Biochemist: The target is the large ribosomal subunit protein uL30m from Chlorellaceae, possibly just one domain of it, and the binder is a nanobody.
Target sequence: MEPVQTLFITLKRSFAGTREHHVRILQSLGLRWRQHTVEKPNIAHVRGAVDKVRHMLTVETDLQRAARLADEAAAKAPRPPVVVRH
Starting nanobody: EVQLLESGGGLVQPGGSLRLSCAASGRSVSNWIMAWFRQAPGKERELVSEILLLGDTRYADSVKGRFTISRDNSKNTLYLQMNSLKPEDTAVYYCNAIDPDDDYGTKYWGQGTLVTVSS

Predicted complex (target, then binder):
């Protein structure tokens, strides 16, 4: 039995000015504030809800999120000093 | 800045009723997401009920049909009507508020009001 992947879903836009139907879908996903990230199983119910409001969301699987965080850590590694000429 | 002050807790017999109030001050919370949480001794704080945008309400399974959340925007106040109280409802009840436009997800909490359900 394969494990169900986890989706990391982030609300990137405000509820203000959003159609009532989309507000209800966003709230059903557990989203409560702008930039709020929730974890959901990658199952048909969740994908269907996400598809309806994808324009409001950033969505990552657990593998994609791990890769992005690793890339960000590497980019923050100390770099050689810059030589400044006067 | 928002301050939340709960009231209405007390000692009640099983089967009794209480109404909790949470008065908000500092700014209007009429378009905020608000909730009641409770924490029993030795347990984690748990969601009891919430009022979402557009007025939709949600309840923990353990309180459905017994508790009713509501708010009165003219009084800037959240309520929890608790009926058919059971000993397992004994806890400190906390009011919670979230501004959905706050990118940090700042959660405002009251100090809590104690509800004891005992014979």
């Amino acid at each position: 039995m394969e494990p169900v992947q986890t989706l990391f879903i982030t609300l990137k836009r405000s509820f203000a000015g959003t159609r009532e139907h989309h507000v209800r879908i966003l709230q059903s996903l557990g989203l409560r504030w702008r930039q709020h990230t929730v974890e959901k199983p990658n199952i048909a119910h969740v994908r269907g809800a996400v598809d309806k409001v994808r324009h409001m969301l950033t969505v990552e699987t657990d593998l994609q999120r791990a890769a992005r965080l690793a890339d960000e850590a590497a980019a923050k590694a100390p770099r050689p000093p810059v030589v400044v000429r006067h | 800045e928002v301050q939340l002050l709960e009231s209405g807790g007390g000692l009640v017999q099983p089967g009794g009723s209480l109404r909790l109030s949470c008065a908000a001050s500092g700014r209007s919370v009429s378009n905020w997401i608000m909730a009641w949480f409770r924490q029993a001794p030795g347990k984690e704080r748990e969601l009891v009920s919430e009022i979402l945008l557009l007025g939709d309400t949600r309840y923990a399974d353990s309180v459905k049909g017994r508790f009713t959340i509501s708010r009165d925007n003219s009084k800037n106040t959240l309520y929890l009507q608790m009926n058919s109280l059971k000993p397992e409802d004994t806890a400190v009840y906390y009011c919670n508020a979230i501004d959905p436009d706050d990118d940090y997800g700042t959660k405002y909490w009251g100090q809590g009001t104690l509800v004891t359900v005992s014979s």
How does the starting design sit on the target?

Structural biologist: Two loops carry most of the modelled interface. CDR2 lies on a target helix: L52, L53 and L54 pack among E20, V23, R24 and Q27, D56 forms a salt bridge with R24, and E50 forms one with R32. CDR3 covers the target's loops: P100 packs on F15, D101 hydrogen-bonds to S14, D103 pairs with R34, and I98 and K107 pack on W33. From CDR1, I33 packs on R32. One awkward spot is the binder's R58, a like charge close to R32. Everything here, poses and outcomes alike, comes from a structure prediction model; nobody has measured binding.

Biochemist: Then each mutant is compared with the best design so far, the reference, and replaces it only if it is predicted to do better. Start in CDR3 with D99T/D101A. D99 barely reaches the target's W33, while D101 bonds to S14 and, through its backbone, to R34. Real talk, is D99T/D101A bad news for binding?

Structural biologist: Yes, predicted binding suffers badly, and the reference stays. The model no longer places the binder with confidence, so there are no new contacts to read. Alanine cannot make the side-chain hydrogen bond that D101 offers S14, which probably matters more than losing D99's slight contact, though the pair was tested together.

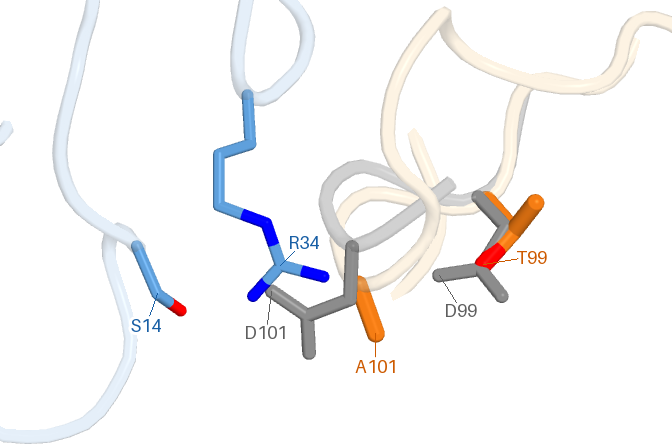
Close-up of D99T and D101A laid onto the earlier design's pose, with the old side chains gray, the new ones orange and the target's S14 and R34 blue. Dashes in these pictures mark polar contacts in a single prediction; the discussion ignores those that don't recur across predictions.

Biochemist: D101 again, now with its neighbor D103, which pairs with the target's R34 and packs on R34 and Q35. Could you describe how D101Y/D103F fares against the reference?

Structural biologist: It is predicted to fare far worse, so the reference is unchanged. Confidence in the binding position is lost. Both substitutions trade an acid for an aromatic ring, and phenylalanine has no charge to offer R34. That is a likely reason, but the two effects can't be separated.

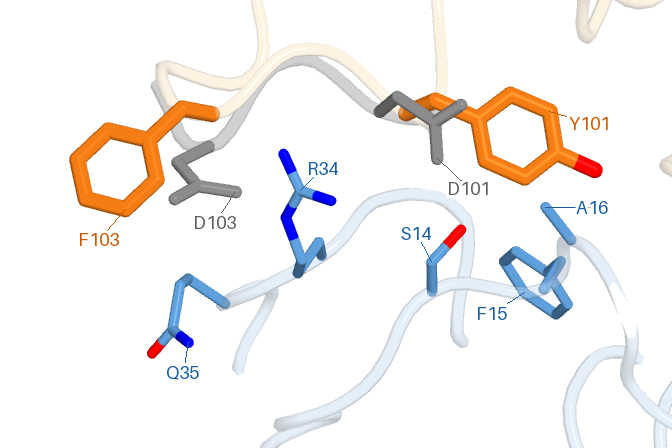
Close-up of D101Y and D103F laid onto the earlier design's pose, with the target's S14, F15, A16, R34 and Q35.

Biochemist: Now the CDR3 residues near the target's W33. I98 packs on it and G105 only grazes it. Is binding better after I98F/G105V, or not?

Structural biologist: Better, yes, by the model's reckoning, and both substitutions carry forward into a new reference. F98 packs on W33 and also on R32, while V105 now packs on W33. Nearby, D101 swaps its S14 hydrogen bond for one to the backbone of A16, and D103's backbone bonds to R34. L53 loses its packing on Q27, and P100 its backbone bond with R34. The likely gain is more nonpolar surface against W33, shared between two substitutions.

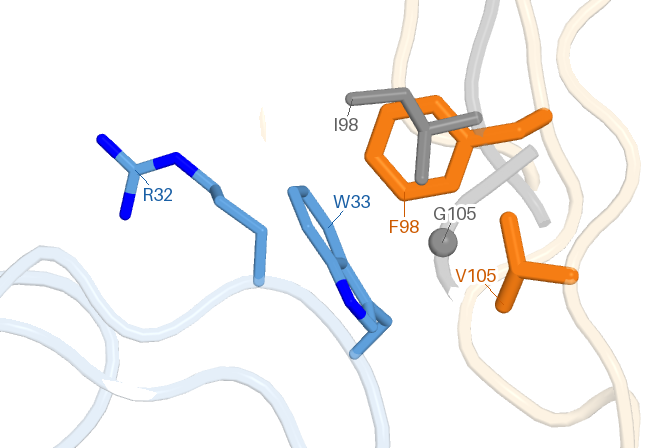
Close-up of I98F and G105V with the target's R32 and W33.

Biochemist: Next, L53D/D101W. In CDR2, L53 packs on the target's F15 and V23, and its backbone bonds to Q27. D101 hydrogen-bonds to the backbone of F15 and A16. Real talk, is this mutant bad news for binding?

Structural biologist: Yes, very bad news in the prediction, and the reference holds. No trustworthy pose comes out. L53D puts a negative charge beside nonpolar F15 and V23, and that is a plausible cause, but D101W also removes an acid that was hydrogen-bonding.

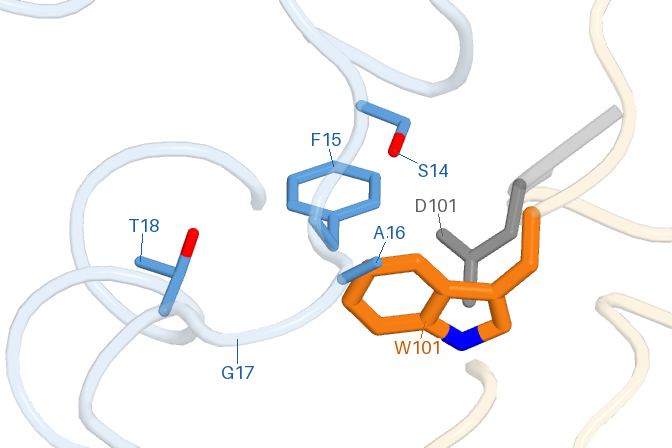
Close-up of D101W laid onto the earlier design's pose, with the target's S14, F15, A16, G17 and T18.

Biochemist: Then L54N/V105G. L54 packs on the target's E20, V23 and R24 from CDR2, and V105 packs on W33 from CDR3. How does this mutant fare against the reference?

Structural biologist: Far worse, according to the model, so neither substitution is kept. The binder's placement becomes uncertain. Asparagine is polar where leucine gave V23 a nonpolar partner, and glycine has no side chain to lay on W33. Either loss could contribute.

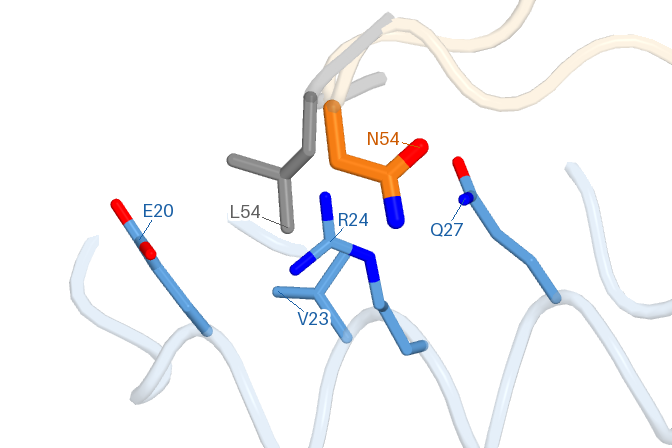
Close-up of L54N laid onto the earlier design's pose, with the target's E20, V23, R24 and Q27.

Biochemist: L52 packs on the target's Q27 and R32, and P100 on F15. Is binding better after L52Q/P100D, or not?

Structural biologist: Not; it is predicted to be much worse, and the reference stands. The model can't settle on a pose. P100D sets a charge against the aromatic ring of F15, which is probably unfavorable. What L52Q adds to the damage is unclear.

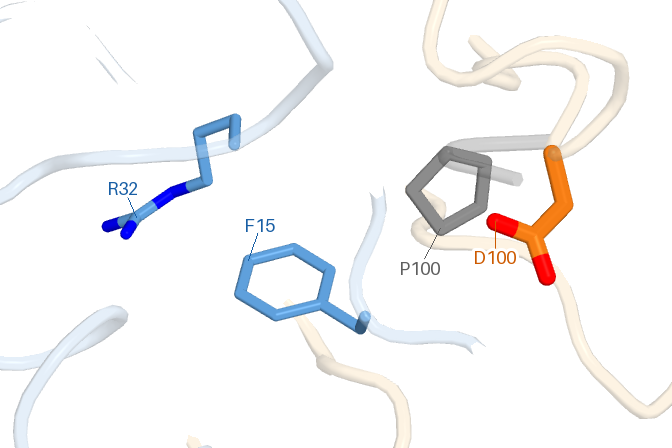
Close-up of P100D laid onto the earlier design's pose, with the target's F15 and R32.

Biochemist: Back to CDR2 with L53Y/D56S, where D56 forms the salt bridge with the target's R24. Real talk, is that bad news for binding?

Structural biologist: Yes, predicted binding suffers, plainly though not drastically, and the reference remains. This time the pose survives. Y53 keeps L53's contacts with F15, V23 and Q27, but S56 has no steady contact with the target, and L54 stops packing on R24. Serine has no charge to pair with R24, so D56S looks the likelier culprit, though it was not tested alone.

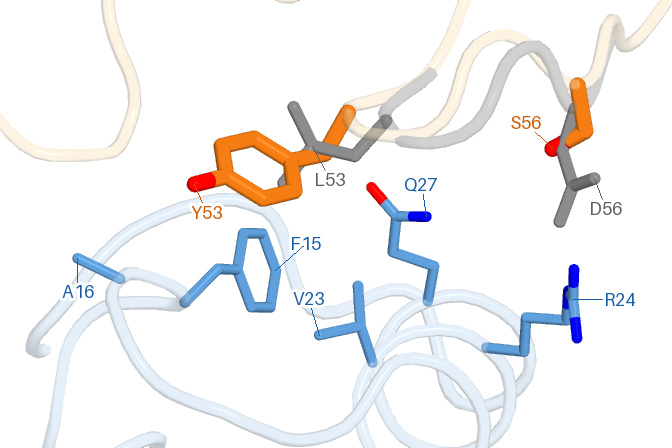
Close-up of L53Y and D56S with the target's F15, A16, V23, R24 and Q27.

Biochemist: The same two positions, with different side chains: L53T/D56Y. How does it compare with the reference, briefly?

Structural biologist: It is expected to do far worse, and the reference is kept. No dependable pose remains. Tyrosine, like serine, is uncharged and can't replace the salt bridge to R24. The share owed to L53T is unknown.

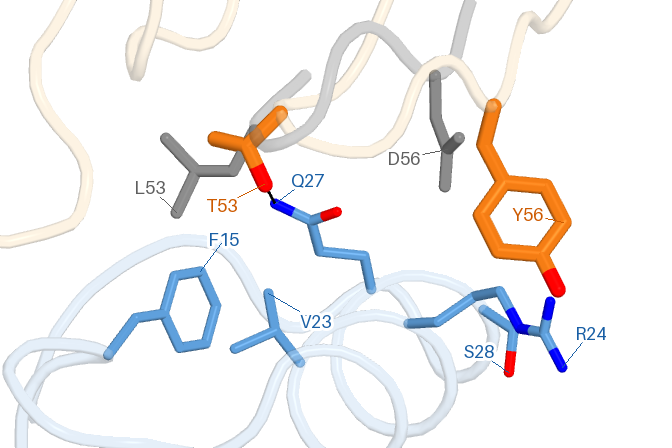
Close-up of L53T and D56Y with the target's F15, V23, R24, Q27 and S28.

Biochemist: Now E50V/D103E. E50 sits in CDR2, in a salt bridge with the target's R32, and D103 in CDR3 bonds to R34 through its backbone. Is binding better, or not?

Structural biologist: Not better but much worse, the model says, so the reference doesn't change. The predicted placement falls apart. Valine leaves R32 without its acidic partner, a probable cause. D103E keeps the charge on a longer side chain, and the contacts don't show whether it does harm.

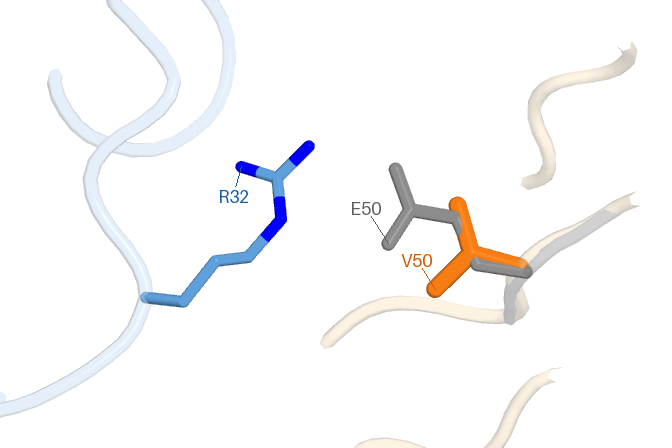
Close-up of E50V laid onto the earlier design's pose, with the target's R32.

Biochemist: R58M/P100Y next. R58, at the edge of CDR2, only grazes the target's S28, and P100 packs on F15. Real talk, bad news for binding?

Structural biologist: Yes, seriously bad in the prediction, and the reference is retained. Confidence in the pose disappears. The contacts don't explain it well: R58 was doing little, and a tyrosine might have been expected to pack on F15 too.

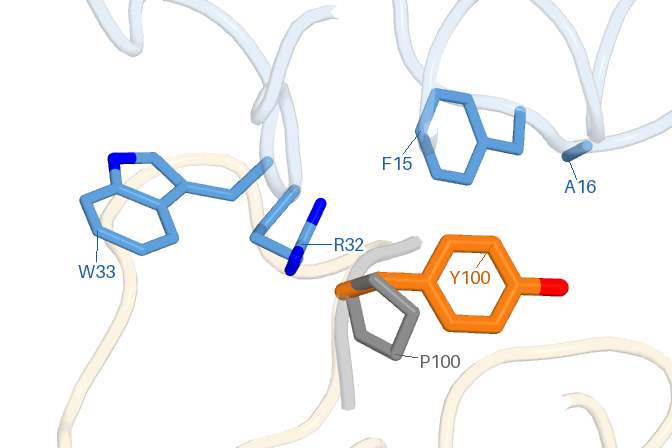
Close-up of P100Y with the target's F15, A16, R32 and W33.

Biochemist: Then P100R/F98M, where F98 packs on the target's R32 and W33. How does this mutant do against the reference?

Structural biologist: Far worse, as modelled, so F98 and P100 both stay. The binder has no reliable position. Methionine is nonpolar but lacks the aromatic ring that lay on R32 and W33, and P100R brings a positive charge to a target surface already rich in arginine. Either may be to blame.

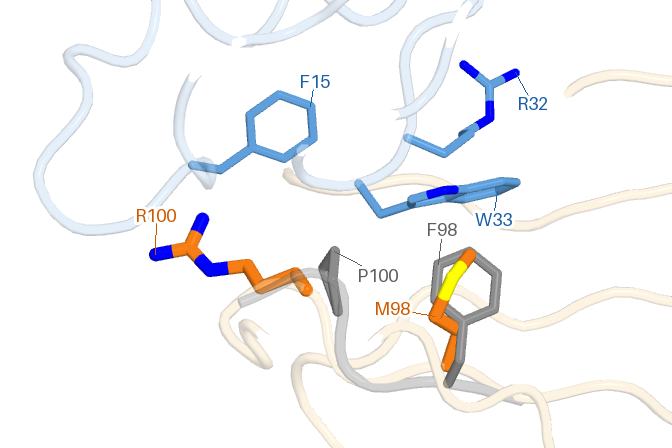
Close-up of F98M and P100R with the target's F15, R32 and W33.

Biochemist: D56Y returns, this time with F98K. Is binding better after D56Y/F98K, or not?

Structural biologist: Not; a large loss is predicted, and the reference is untouched. Again the model finds no pose it trusts. The pair removes the negative charge facing R24 and puts a positive one near R32, so charge is a reasonable explanation for the drop.

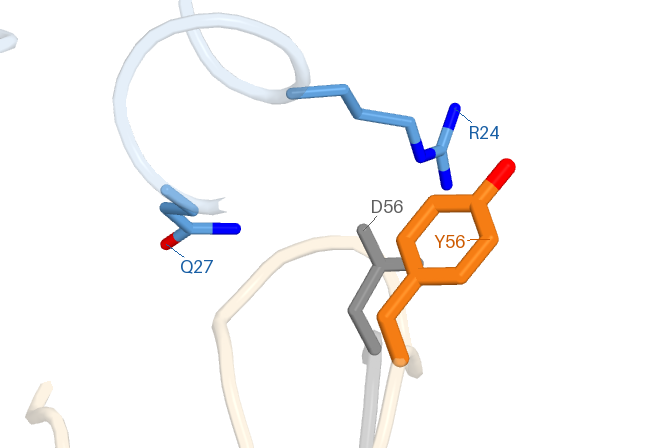
Close-up of D56Y laid onto the earlier design's pose, with the target's R24 and Q27.

Biochemist: L53F/K107I now. L53 packs on the target's F15 and V23, and K107, late in CDR3, packs on W33. Real talk, is it bad news for binding?

Structural biologist: Yes, predicted binding drops sharply, and the reference stays put. The pose can't be relied on. Both new side chains are nonpolar and could in principle pack on the same neighbors, so the contacts give no clear reason.

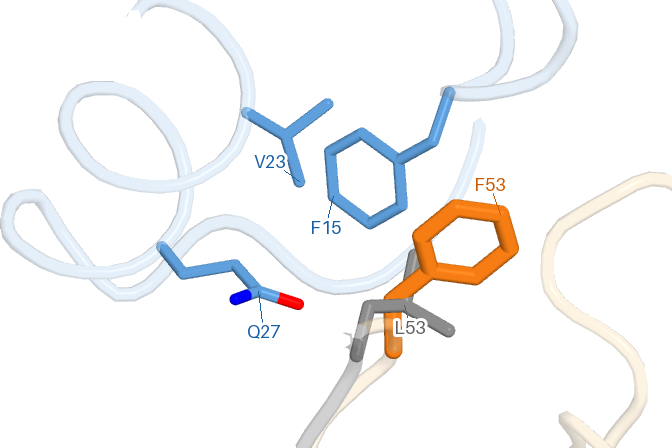
Close-up of L53F with the target's F15, V23 and Q27.

Biochemist: And L53H/P100V, two positions that both touch the target's F15? A brief comparison with the reference, please.

Structural biologist: Much worse, by prediction, so nothing carries over. The binding position is lost once more. Histidine is more polar than leucine, which may suit F15 and V23 less well, but P100V changes at the same time and its part is unresolved.

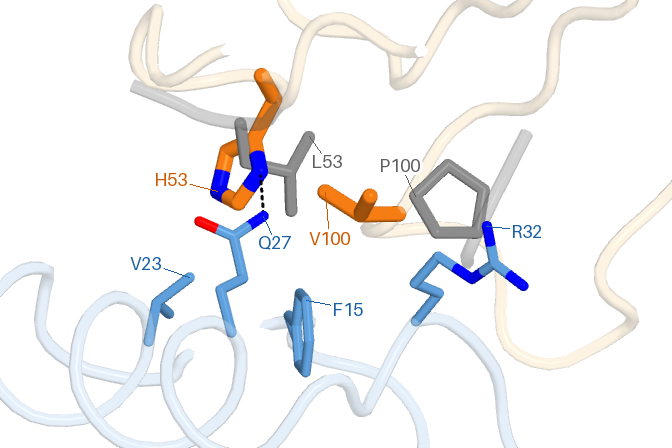
Close-up of L53H and P100V with the target's F15, V23, Q27 and R32.

Biochemist: I33 is the CDR1 residue on the target's R32, and L54 packs on E20, V23 and R24. Is binding better after I33Y/L54E, or not?

Structural biologist: Not; the model rates it far worse, and the reference survives. No firm pose emerges. L54E places a negative charge near the target's own acid, E20, and against nonpolar V23, a likely source of trouble. I33Y can't be judged separately.

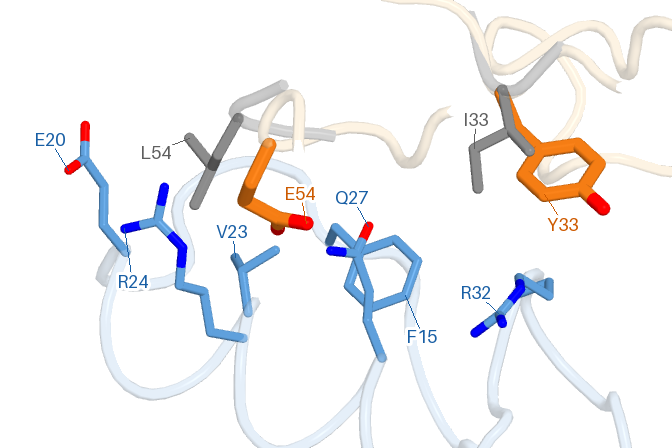
Close-up of I33Y and L54E laid onto the earlier design's pose, with the target's F15, E20, V23, R24, Q27 and R32.

Biochemist: Next is L53Q/R58T, both in or beside CDR2. Real talk, is that bad news for binding?

Structural biologist: No, good news: binding is predicted to improve, and both substitutions enter the new reference. Q53 still packs on V23 but gives up F15 and the backbone bond to Q27. T58 barely touches R32. The gains are in CDR3: P100 and F15 bond backbone to backbone, D101's backbone bonds to S14, and D103 hydrogen-bonds to S14. Those new bonds may outweigh the lost packing, but which substitution brings them about is unknown.

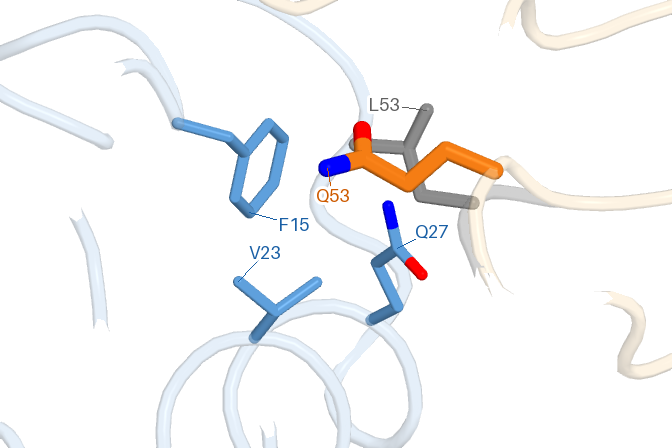
Close-up of L53Q with the target's F15, V23 and Q27.

Biochemist: From that reference, E50N/L52Y. E50 holds the salt bridge to the target's R32, and L52 packs on Q27 and R32. How does it fare?

Structural biologist: It is predicted to fare far worse, so the reference stands, yet the pose holds and looks busy. N50 hydrogen-bonds to R32 and packs on it. Y52 keeps L52's packing and adds hydrogen bonds to the backbone of G30 and L31, while D56 gains one to Q27. The contact list doesn't account for such a large drop. One possibility is that neutral asparagine is a weaker partner for R32 than a full negative charge.

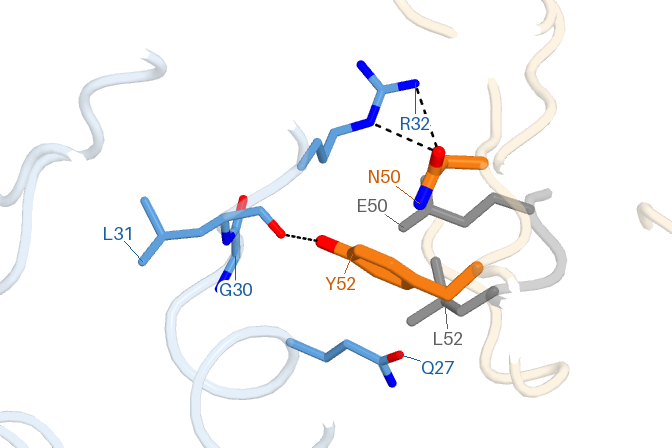
Close-up of E50N and L52Y with the target's Q27, G30, L31 and R32.

Biochemist: And E50I/D56N, which changes both CDR2 acids that form salt bridges, to the target's R32 and R24. Is binding better, or not?

Structural biologist: Not; it is much worse in the prediction, and the reference is kept. The model offers no convincing pose. Both replacements are uncharged, so two salt bridges to arginines are gone, which probably explains much of the loss.

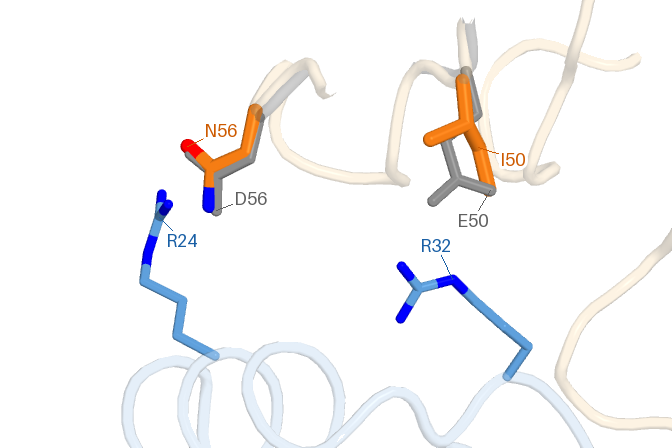
Close-up of E50I and D56N laid onto the earlier design's pose, with the target's R24 and R32.

Biochemist: That was the last mutant. Which design finishes on top?

Structural biologist: The reference carrying I98F/G105V and L53Q/R58T. It is predicted to be far better than the starting design, with moderate confidence in its interface.
Final nanobody: EVQLLESGGGLVQPGGSLRLSCAASGRSVSNWIMAWFRQAPGKERELVSEILQLGDTTYADSVKGRFTISRDNSKNTLYLQMNSLKPEDTAVYYCNAFDPDDDYVTKYWGQGTLVTVSS

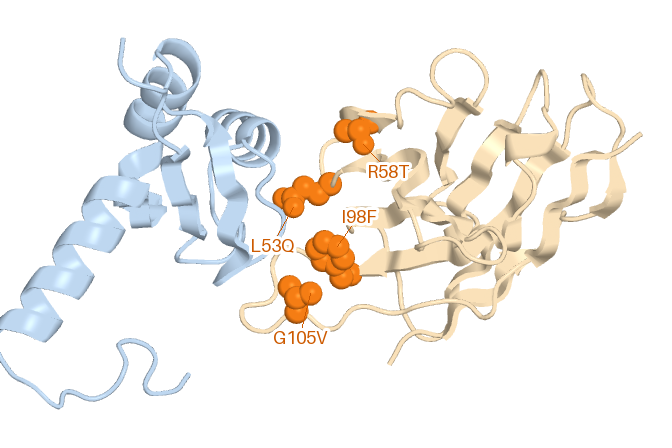
The whole final complex, with the target pale blue, the binder pale orange, and the side chains that differ from the start shown as orange spheres.

Biochemist: So what does this target want from a binder?

Structural biologist: The predictions favor acids facing its arginines. Keep E50 for R32 and D56 for R24: every uncharged replacement tried there scores worse, including an asparagine that still bonds to R32. Keep D101 and D103 for the S14 to A16 stretch and R34. Losing the acid at either goes with a large drop, and even D103E sits in a failed mutant.

Around W33, the predictions favor nonpolar surface: an aromatic at 98, where methionine and lysine both appear in failures, and valine rather than glycine at 105. K107 also packs there, and its one replacement, isoleucine, does poorly for no clear reason.

On the helix, L54 should stay nonpolar against V23, and L52 and I33 are best left alone. P100 tolerates none of the four replacements tried. Position 53 is subtler: glutamine appears in the best design, while aspartate, tyrosine, threonine, phenylalanine and histidine all sit in losing pairs. At 58, threonine is in the winner and methionine in a loser, so removing that positive charge is not enough by itself.

Avoid stripping acids from the arginine-facing positions, and avoid adding charge beside F15 or V23. Hold all this with some doubt, because every mutant changed two residues at once and no substitution was ever isolated.